Side-chain preferences of a minibinder against a cupin domain

The target is a cupin type-2 domain-containing protein.

Target sequence: MQVLKNAQHQSQQGSPDWFSGTVHIDSLFAQQEPAYVSGGRVTFQPQARTAWHTHPLGQILLVTAGLGYVQKWGDPRQMIQPGDIVVIAPNEKHWHGASEQQFMTHIALQEAQQGQVVTWLEHVVDEQYLDLASGEHNEH

Starting minibinder sequence: SPEERQEAAIELQFAMIKLYEELAEKVKKNPDKEVEIPMSPEEIRAVLKKLFGDEADKFGPDAGGGKLKLSPKQAKIMLKKLKNALGF

Predicted structure:
Amino acid sequence: MQVLKNAQHQSQQGSPDWFSGTVHIDSLFAQQEPAYVSGGRVTFQPQARTAWHTHPLGQILLVTAGLGYVQKWGDPRQMIQPGDIVVIAPNEKHWHGASEQQFMTHIALQEAQQGQVVTWLEHVVDEQYLDLASGEHNEH
Amino acid sequence: SPEERQEAAIELQFAMIKLYEELAEKVKKNPDKEVEIPMSPEEIRAVLKKLFGDEADKFGPDAGGGKLKLSPKQAKIMLKKLKNALGF
Repeated sequence: MQVLKNAQHQSQQGSPDWFSGTVHIDSLFAQQEPAYVSGGRVTFQPQARTAWHTHPLGQILLVTAGLGYVQKWGDPRQMIQPGDIVVIAPNEKHWHGASEQQFMTHIALQEAQQGQVVTWLEHVVDEQYLDLASGEHNEH
Repeated sequence: SPEERQEAAIELQFAMIKLYEELAEKVKKNPDKEVEIPMSPEEIRAVLKKLFGDEADKFGPDAGGGKLKLSPKQAKIMLKKLKNALGF
């Protein structure tokens, strides 16, 4: 049994290759064979978010602070708040991030399959993030 | 110790993030140029084992002299492996 004390982890900024806006990442624990699960704490500034992406073995998000969004490809955007748990199925295309006016922090848990944790896809453009498709058609 | 193993695994993940960022910048700037990245032999071995497992020697970058040396093809393969290994 190991207790991982809250060491002073240097927060790393998320890469603009797969994040929009300002995102900070703390690695909480790493894969340790024979287990392949890893955990990170991710803090999104307002409007910051992931690109669209998939996980070969799915992902679990534990929302701890702020106010955020998650969206499965093809579904409406959903609001998430502290205490919420998001269960993302294997190979399910999705994104997650902060709301327009509040930061959001979640713990992310994912498992590697043959060294692959994630497939990063295209960035979530502002029209997708704001869900403007339904609203834009109603204004003249 | 078990605690030291977990700390080393986290340090390896940070090393892979830094490697991704430097490698991506160099490949973007000059996609057909060979890449050299200062890295210790221990870091190089650990990253290659993590990304390629037992096939690390078959990937075969030049790792001598405290530098990771990659052909343009090897650099693109490594970027793809790093990108797929870094999820949050």

All structures and binding outcomes described here are computed predictions, not measurements.

The first variant, Q6M, is predicted to bind about as well as the starting design. In the binder's first helix, Gln6 lies against target Leu4 and Phe29 and hydrogen-bonds to the backbone of target Ala30. Methionine gives up that bond but touches a wider patch, adding target Gln2 and Gln32, so the extra packing may offset the loss. The starting sequence remains the working design.

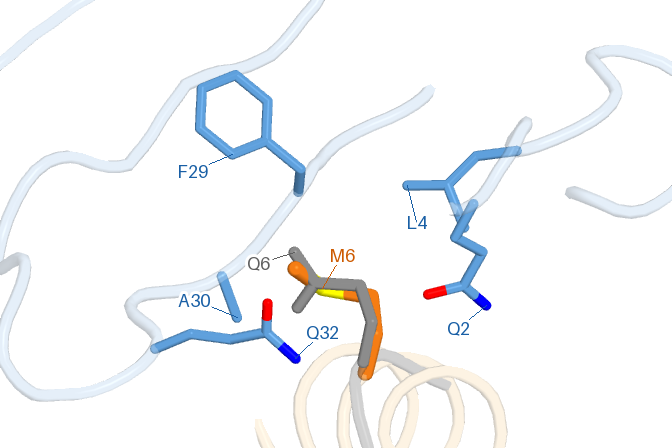
Q6M beside target Gln2, Leu4, Phe29, Ala30 and Gln32, with the old side chain in gray, the new one in orange and target residues in blue. These views use one predicted model apiece and draw its polar contacts as dashes; the text goes by what most predictions agree on, which may be fewer bonds.

F14Y, further along the same helix, also leaves predicted binding essentially unchanged. Binder Phe14 rests on target Gln12, and tyrosine keeps that contact while adding hydrogen bonds to the backbone of target Gln10 and Ser27. These bonds bring no evident benefit, and the substitution is not kept.

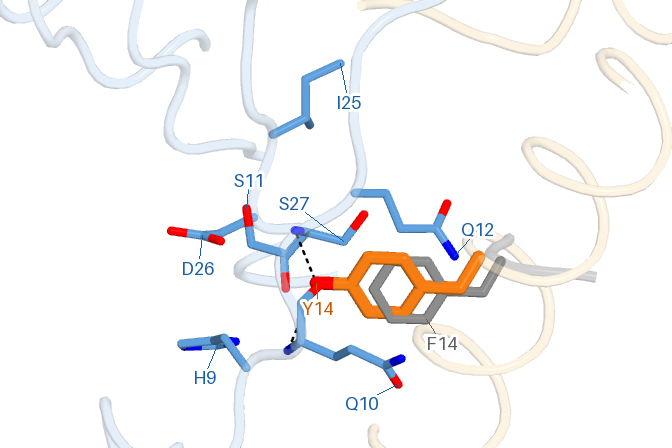
F14Y with target Gln10, Gln12, Ser27 and their neighbors.

With A9D, the design is predicted to bind worse. Ala9, in the binder's first helix, only grazes target Ala30 and Gln31, and the aspartate variant cannot be placed reliably on the target. A plausible reason is that a larger, charged group so near the surface sheds water without finding a partner. Alanine stays.

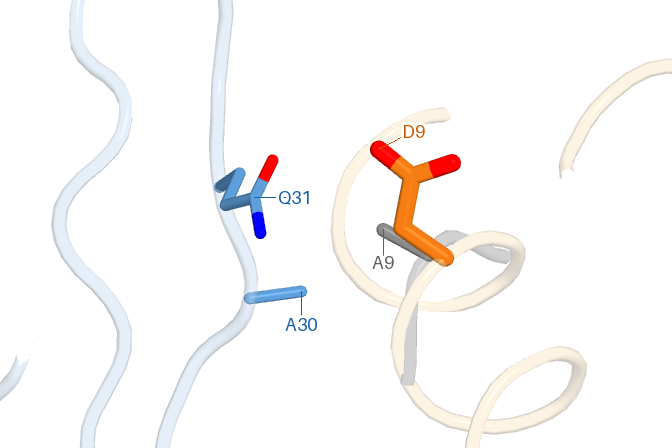
A9D next to target Ala30 and Gln31.

Y20F is predicted to bind far worse. Tyr20, also in the first helix, sits against Asp17 and Trp18 of a target loop and forms a hydrogen bond with that aspartate. Phenylalanine lacks only the hydroxyl, yet it yields no dependable model of the complex. This suggests that the bond to the carboxylate helps anchor the helix, and tyrosine is retained.

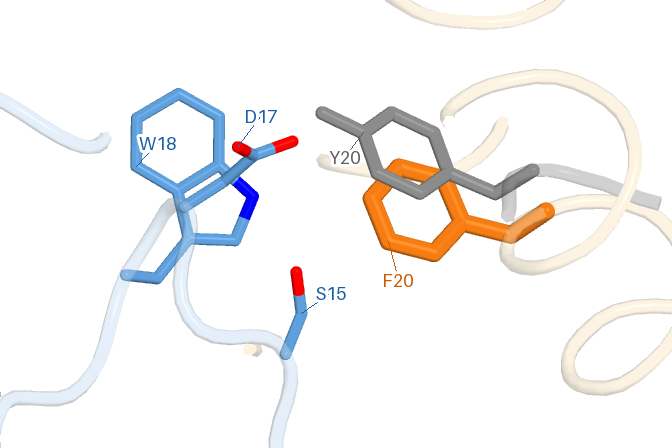
Y20F facing target Ser15, Asp17 and Trp18.

E3S makes no appreciable difference to predicted binding. Near the start of the binder's first helix, glutamate and serine each just brush target Gln2, so neither length nor charge seems to matter much here. The working design is unchanged.

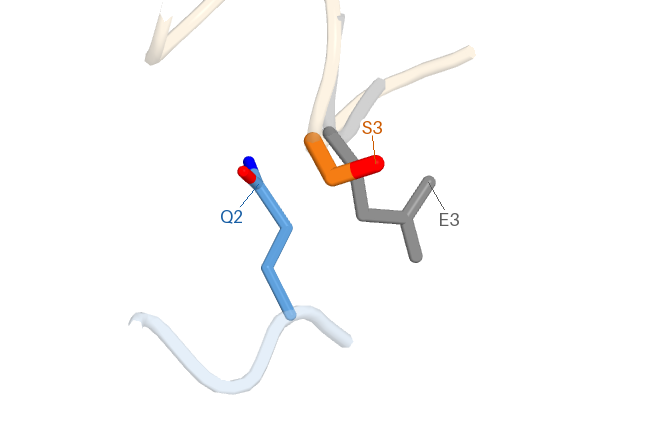
E3S near target Gln2.

The F14N variant is predicted to bind better and becomes the working design. Where the phenyl ring simply leaned on target Gln12, binder Asn14 hydrogen-bonds to that residue through its own backbone and to target Ser27 through its side chain. The adjacent binder Gln13 gains a bond to the same serine, while the distant binder Phe88 trades a backbone bond to target Gln59 for packing on target Gly39 and Gly40. That trade also occurs with Q6M and F14Y, so it is unlikely to explain the gain. More probably, replacing the bulky ring lets the helix settle against this polar patch.

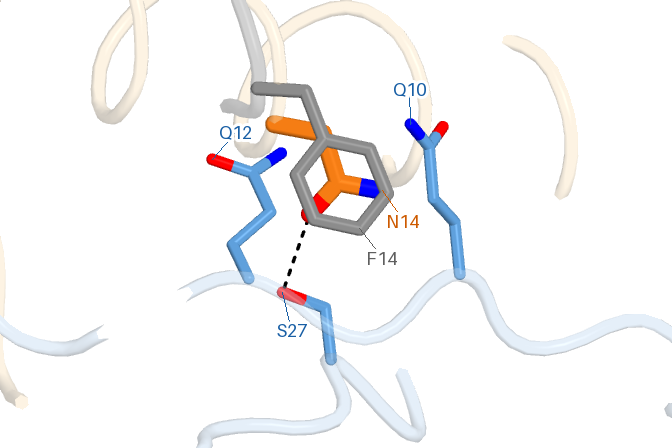
F14N among target Gln10, Gln12 and Ser27.

Made in this new background, Y20F is again predicted to bind far worse and is set aside. Binder Tyr20 here contacts target Ser15 as well as Asp17 and Trp18, and still bonds to the aspartate. Without the hydroxyl, the binder's placement once more becomes uncertain, so the improvement at position 14 apparently cannot make up for it.

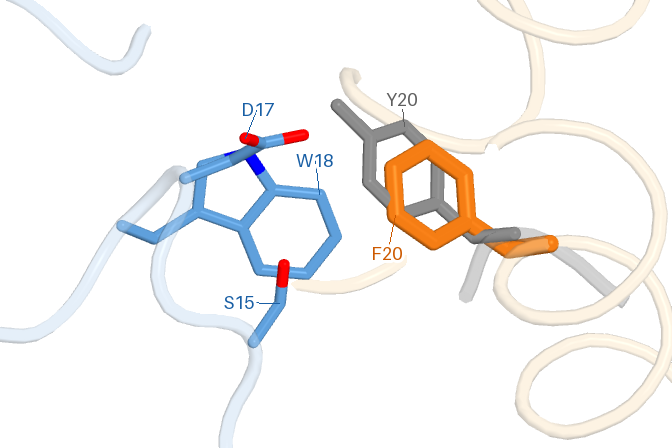
Y20F in the Asn14 binder, with target Ser15, Asp17 and Trp18.

Predicted binding holds level with F88P, at the end of the binder's terminal loop. Phe88 covers Ile25, Gly39, Gly40 and Gln110 on the target's strands. Proline instead meets target Phe19 and Trp120 and bonds through its backbone to target Gln59. Meanwhile, binder Gln13 loses its bond to target Ser27, and binder Leu86 its contact with target Trp18. Gains and losses appear to cancel, and phenylalanine stays.

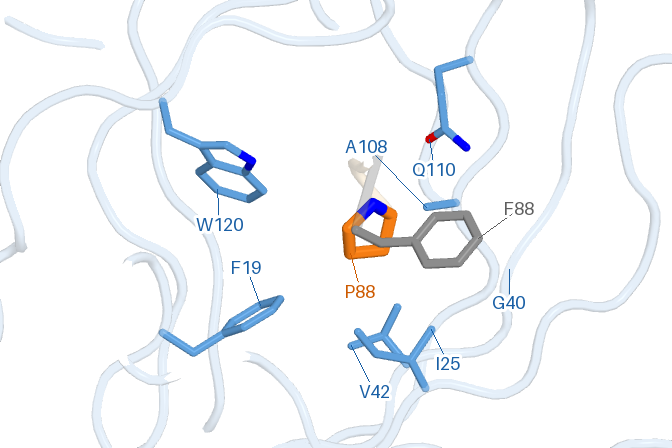
F88P surrounded by target Phe19, Ile25, Gly40, Gln110 and Trp120.

Q6K gives a design predicted to bind far worse. In the working design, Gln6 fits against target Gln2, Leu4 and Phe29, with hydrogen bonds to target Gln32 and the Ala30 backbone. The lysine variant has no well-defined bound arrangement and is dropped. Since methionine was tolerated earlier, the likely difficulty is a positive charge in a partly nonpolar site, more than the missing amide.

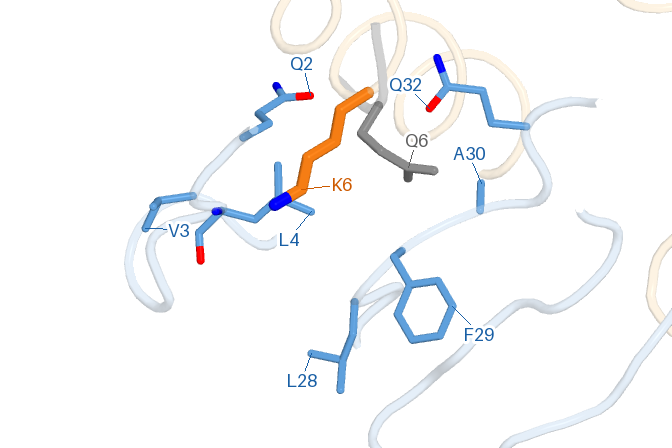
Q6K laid onto the earlier design's pose, near target Gln2, Leu4, Phe29, Ala30 and Gln32.

Shortening the same residue with Q6S is likewise predicted to make binding far worse, and no convincing complex emerges. Serine is probably too short either to pack on target Leu4 and Phe29 or to reach glutamine's hydrogen-bond partners. Together, the substitutions at binder position 6 point to a need for a long, uncharged side chain, and glutamine is kept.

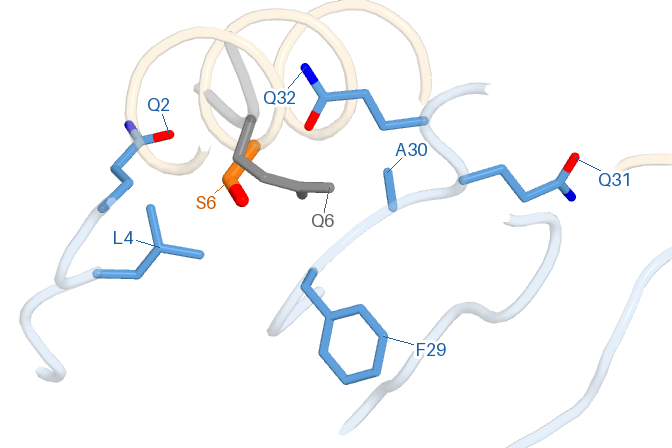
Q6S superimposed on the earlier design's pose, with target Leu4, Phe29, Ala30 and Gln32.

I10L is predicted to bind worse and is not carried forward. Ile10, in the binder's first helix, presses on Phe29 in a target strand. Leucine touches that ring too, along with target Ser27 and Ala30, and binder Phe88 gains a backbone bond to target Trp18. These added contacts do not explain the decline, although isoleucine's branching may simply fit the surface better.

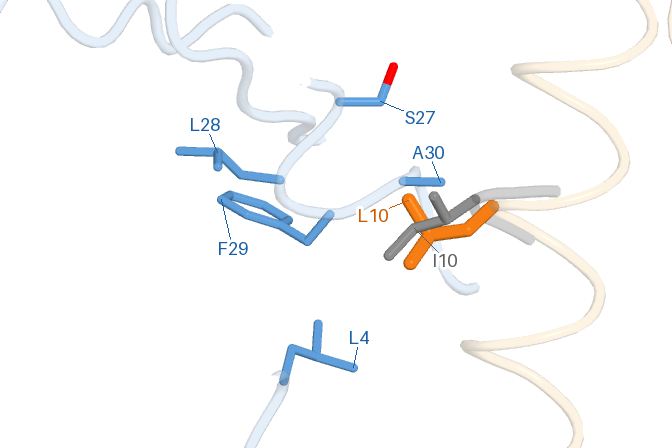
I10L against target Leu4, Ser27, Leu28, Phe29 and Ala30.

For I10K, predicted binding is far worse. The substitution replaces the hydrophobic partner of target Phe29 with a flexible, charged chain, and the binder no longer docks in a trustworthy way. Taken with the leucine result, this implies that the site is sensitive to both shape and polarity. Binder Ile10 remains.

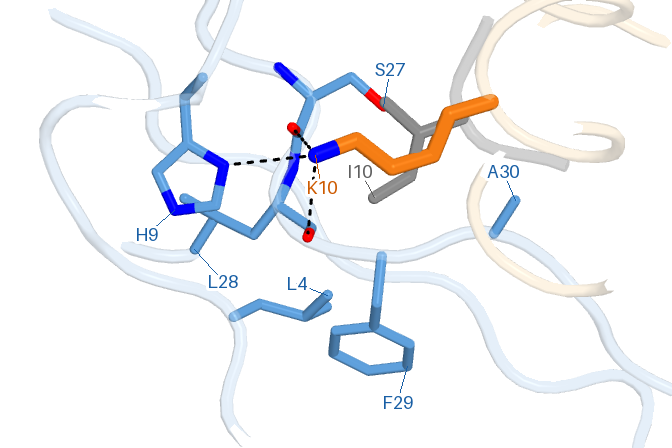
I10K with target Leu4, His9, Ser27, Phe29 and Ala30.

The E21A variant is predicted to bind better, and Ala21 joins Asn14 in the working design. Neither glutamate nor alanine at this first-helix position makes a lasting contact with the target, so contacts offer no explanation. Alanine may stabilize the helix beside binder Tyr20, or removing a negative charge may ease the approach to target Asp17, but both ideas are conjecture.

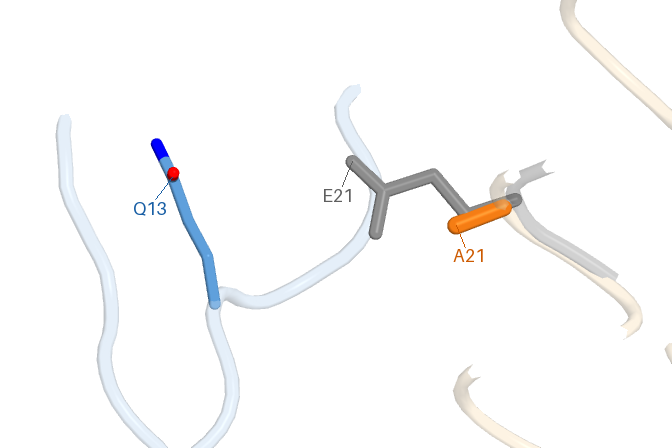
E21A shown with Gln13 of the target.

N14K is predicted to bind better still, and lysine replaces asparagine in the working design. Binder Asn14 makes side-chain hydrogen bonds to target Gln12 and Ser27, in addition to its backbone bond to that glutamine. Lysine keeps only the backbone bond and packs against target Gln12, while binder Gln13 loses its bond to target Ser27 and its packing on target Ala30. The bonds to the serine therefore seem dispensable. Both favored residues at position 14 lack a ring and make the backbone bond, though the contacts leave lysine's advantage unclear. Its greater helix propensity could contribute.

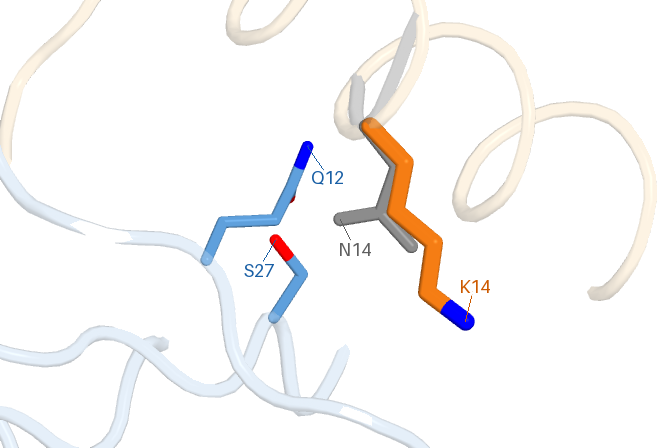
N14K alongside target Gln12 and Ser27.

Q13Y, one residue earlier in the helix, is predicted to bind worse. Binder Gln13 now barely reaches target Ser27, and tyrosine does no more, although binder Phe88 picks up a contact with target Val42. Nothing in these contacts accounts for the loss, and glutamine is retained.

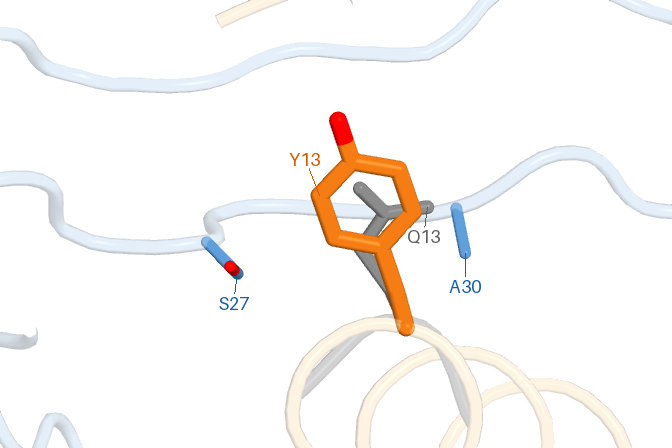
Binder substitution Q13Y near target Ser27 and Ala30.

With F88Y, predicted binding is about the same. Either ring lies over target Ile25, Gly39 and Gly40, with tyrosine contacting target Val42 in place of Gln110. The site seems to accommodate the hydroxyl without benefiting from it, so binder Phe88 stays.

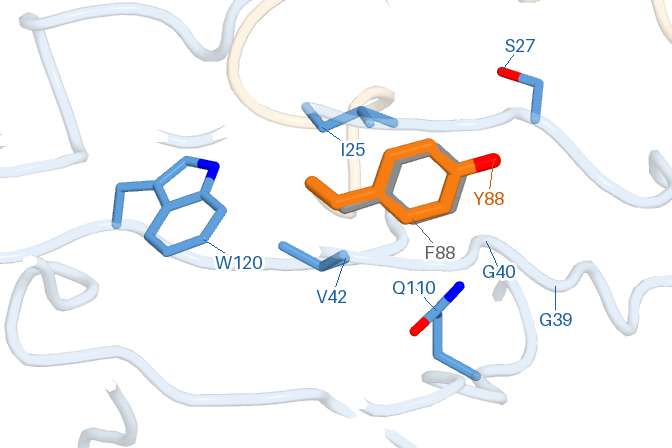
F88Y amid target Ile25, Gly39, Gly40, Val42 and Gln110.

The best design of the series carries F14K+E21A relative to the start. It is predicted to bind far better than the starting design, and its interface is modelled with confidence.

Final sequence: SPEERQEAAIELQKAMIKLYAELAEKVKKNPDKEVEIPMSPEEIRAVLKKLFGDEADKFGPDAGGGKLKLSPKQAKIMLKKLKNALGF

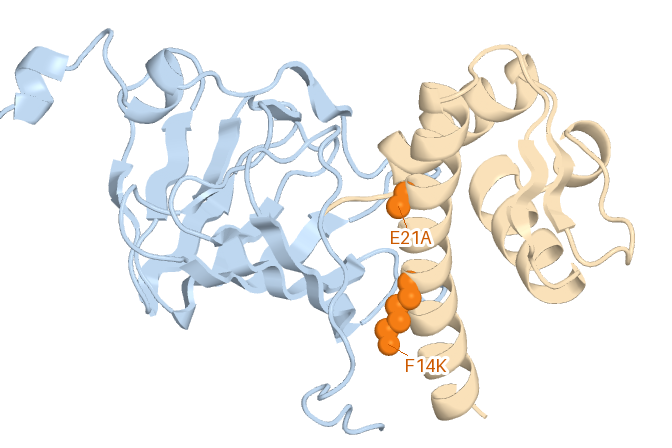
The whole final complex, with the target in pale blue, the binder in pale orange and the F14K+E21A side chains as orange spheres.

Against this target, the predictions favor a first helix anchored at binder positions 6, 10 and 20. Position 6 calls for a long, neutral side chain, glutamine or methionine, near target Gln32. Position 10 does best with isoleucine against target Leu4 and Phe29, and position 20 with a tyrosine that packs on target Trp18 and bonds to Asp17. Lysine, or less strongly asparagine, is preferred to an aromatic ring at position 14 beside target Gln12, and alanine to glutamate at position 21.

The modelled interface also relies on residues that were not varied. Binder Lys50 bonds to target Gln31, binder Lys83 and Leu86 engage target Trp18 and Trp120, and binder Asn84 pairs its backbone with that of target Val117 and Val118. There is some latitude at the binder's ends, where position 3 accepts serine and position 88 proline or tyrosine. The predictions argue against lysine or serine at position 6, aspartate at 9, leucine or lysine at 10, tyrosine at 13, and removing the hydroxyl of binder Tyr20.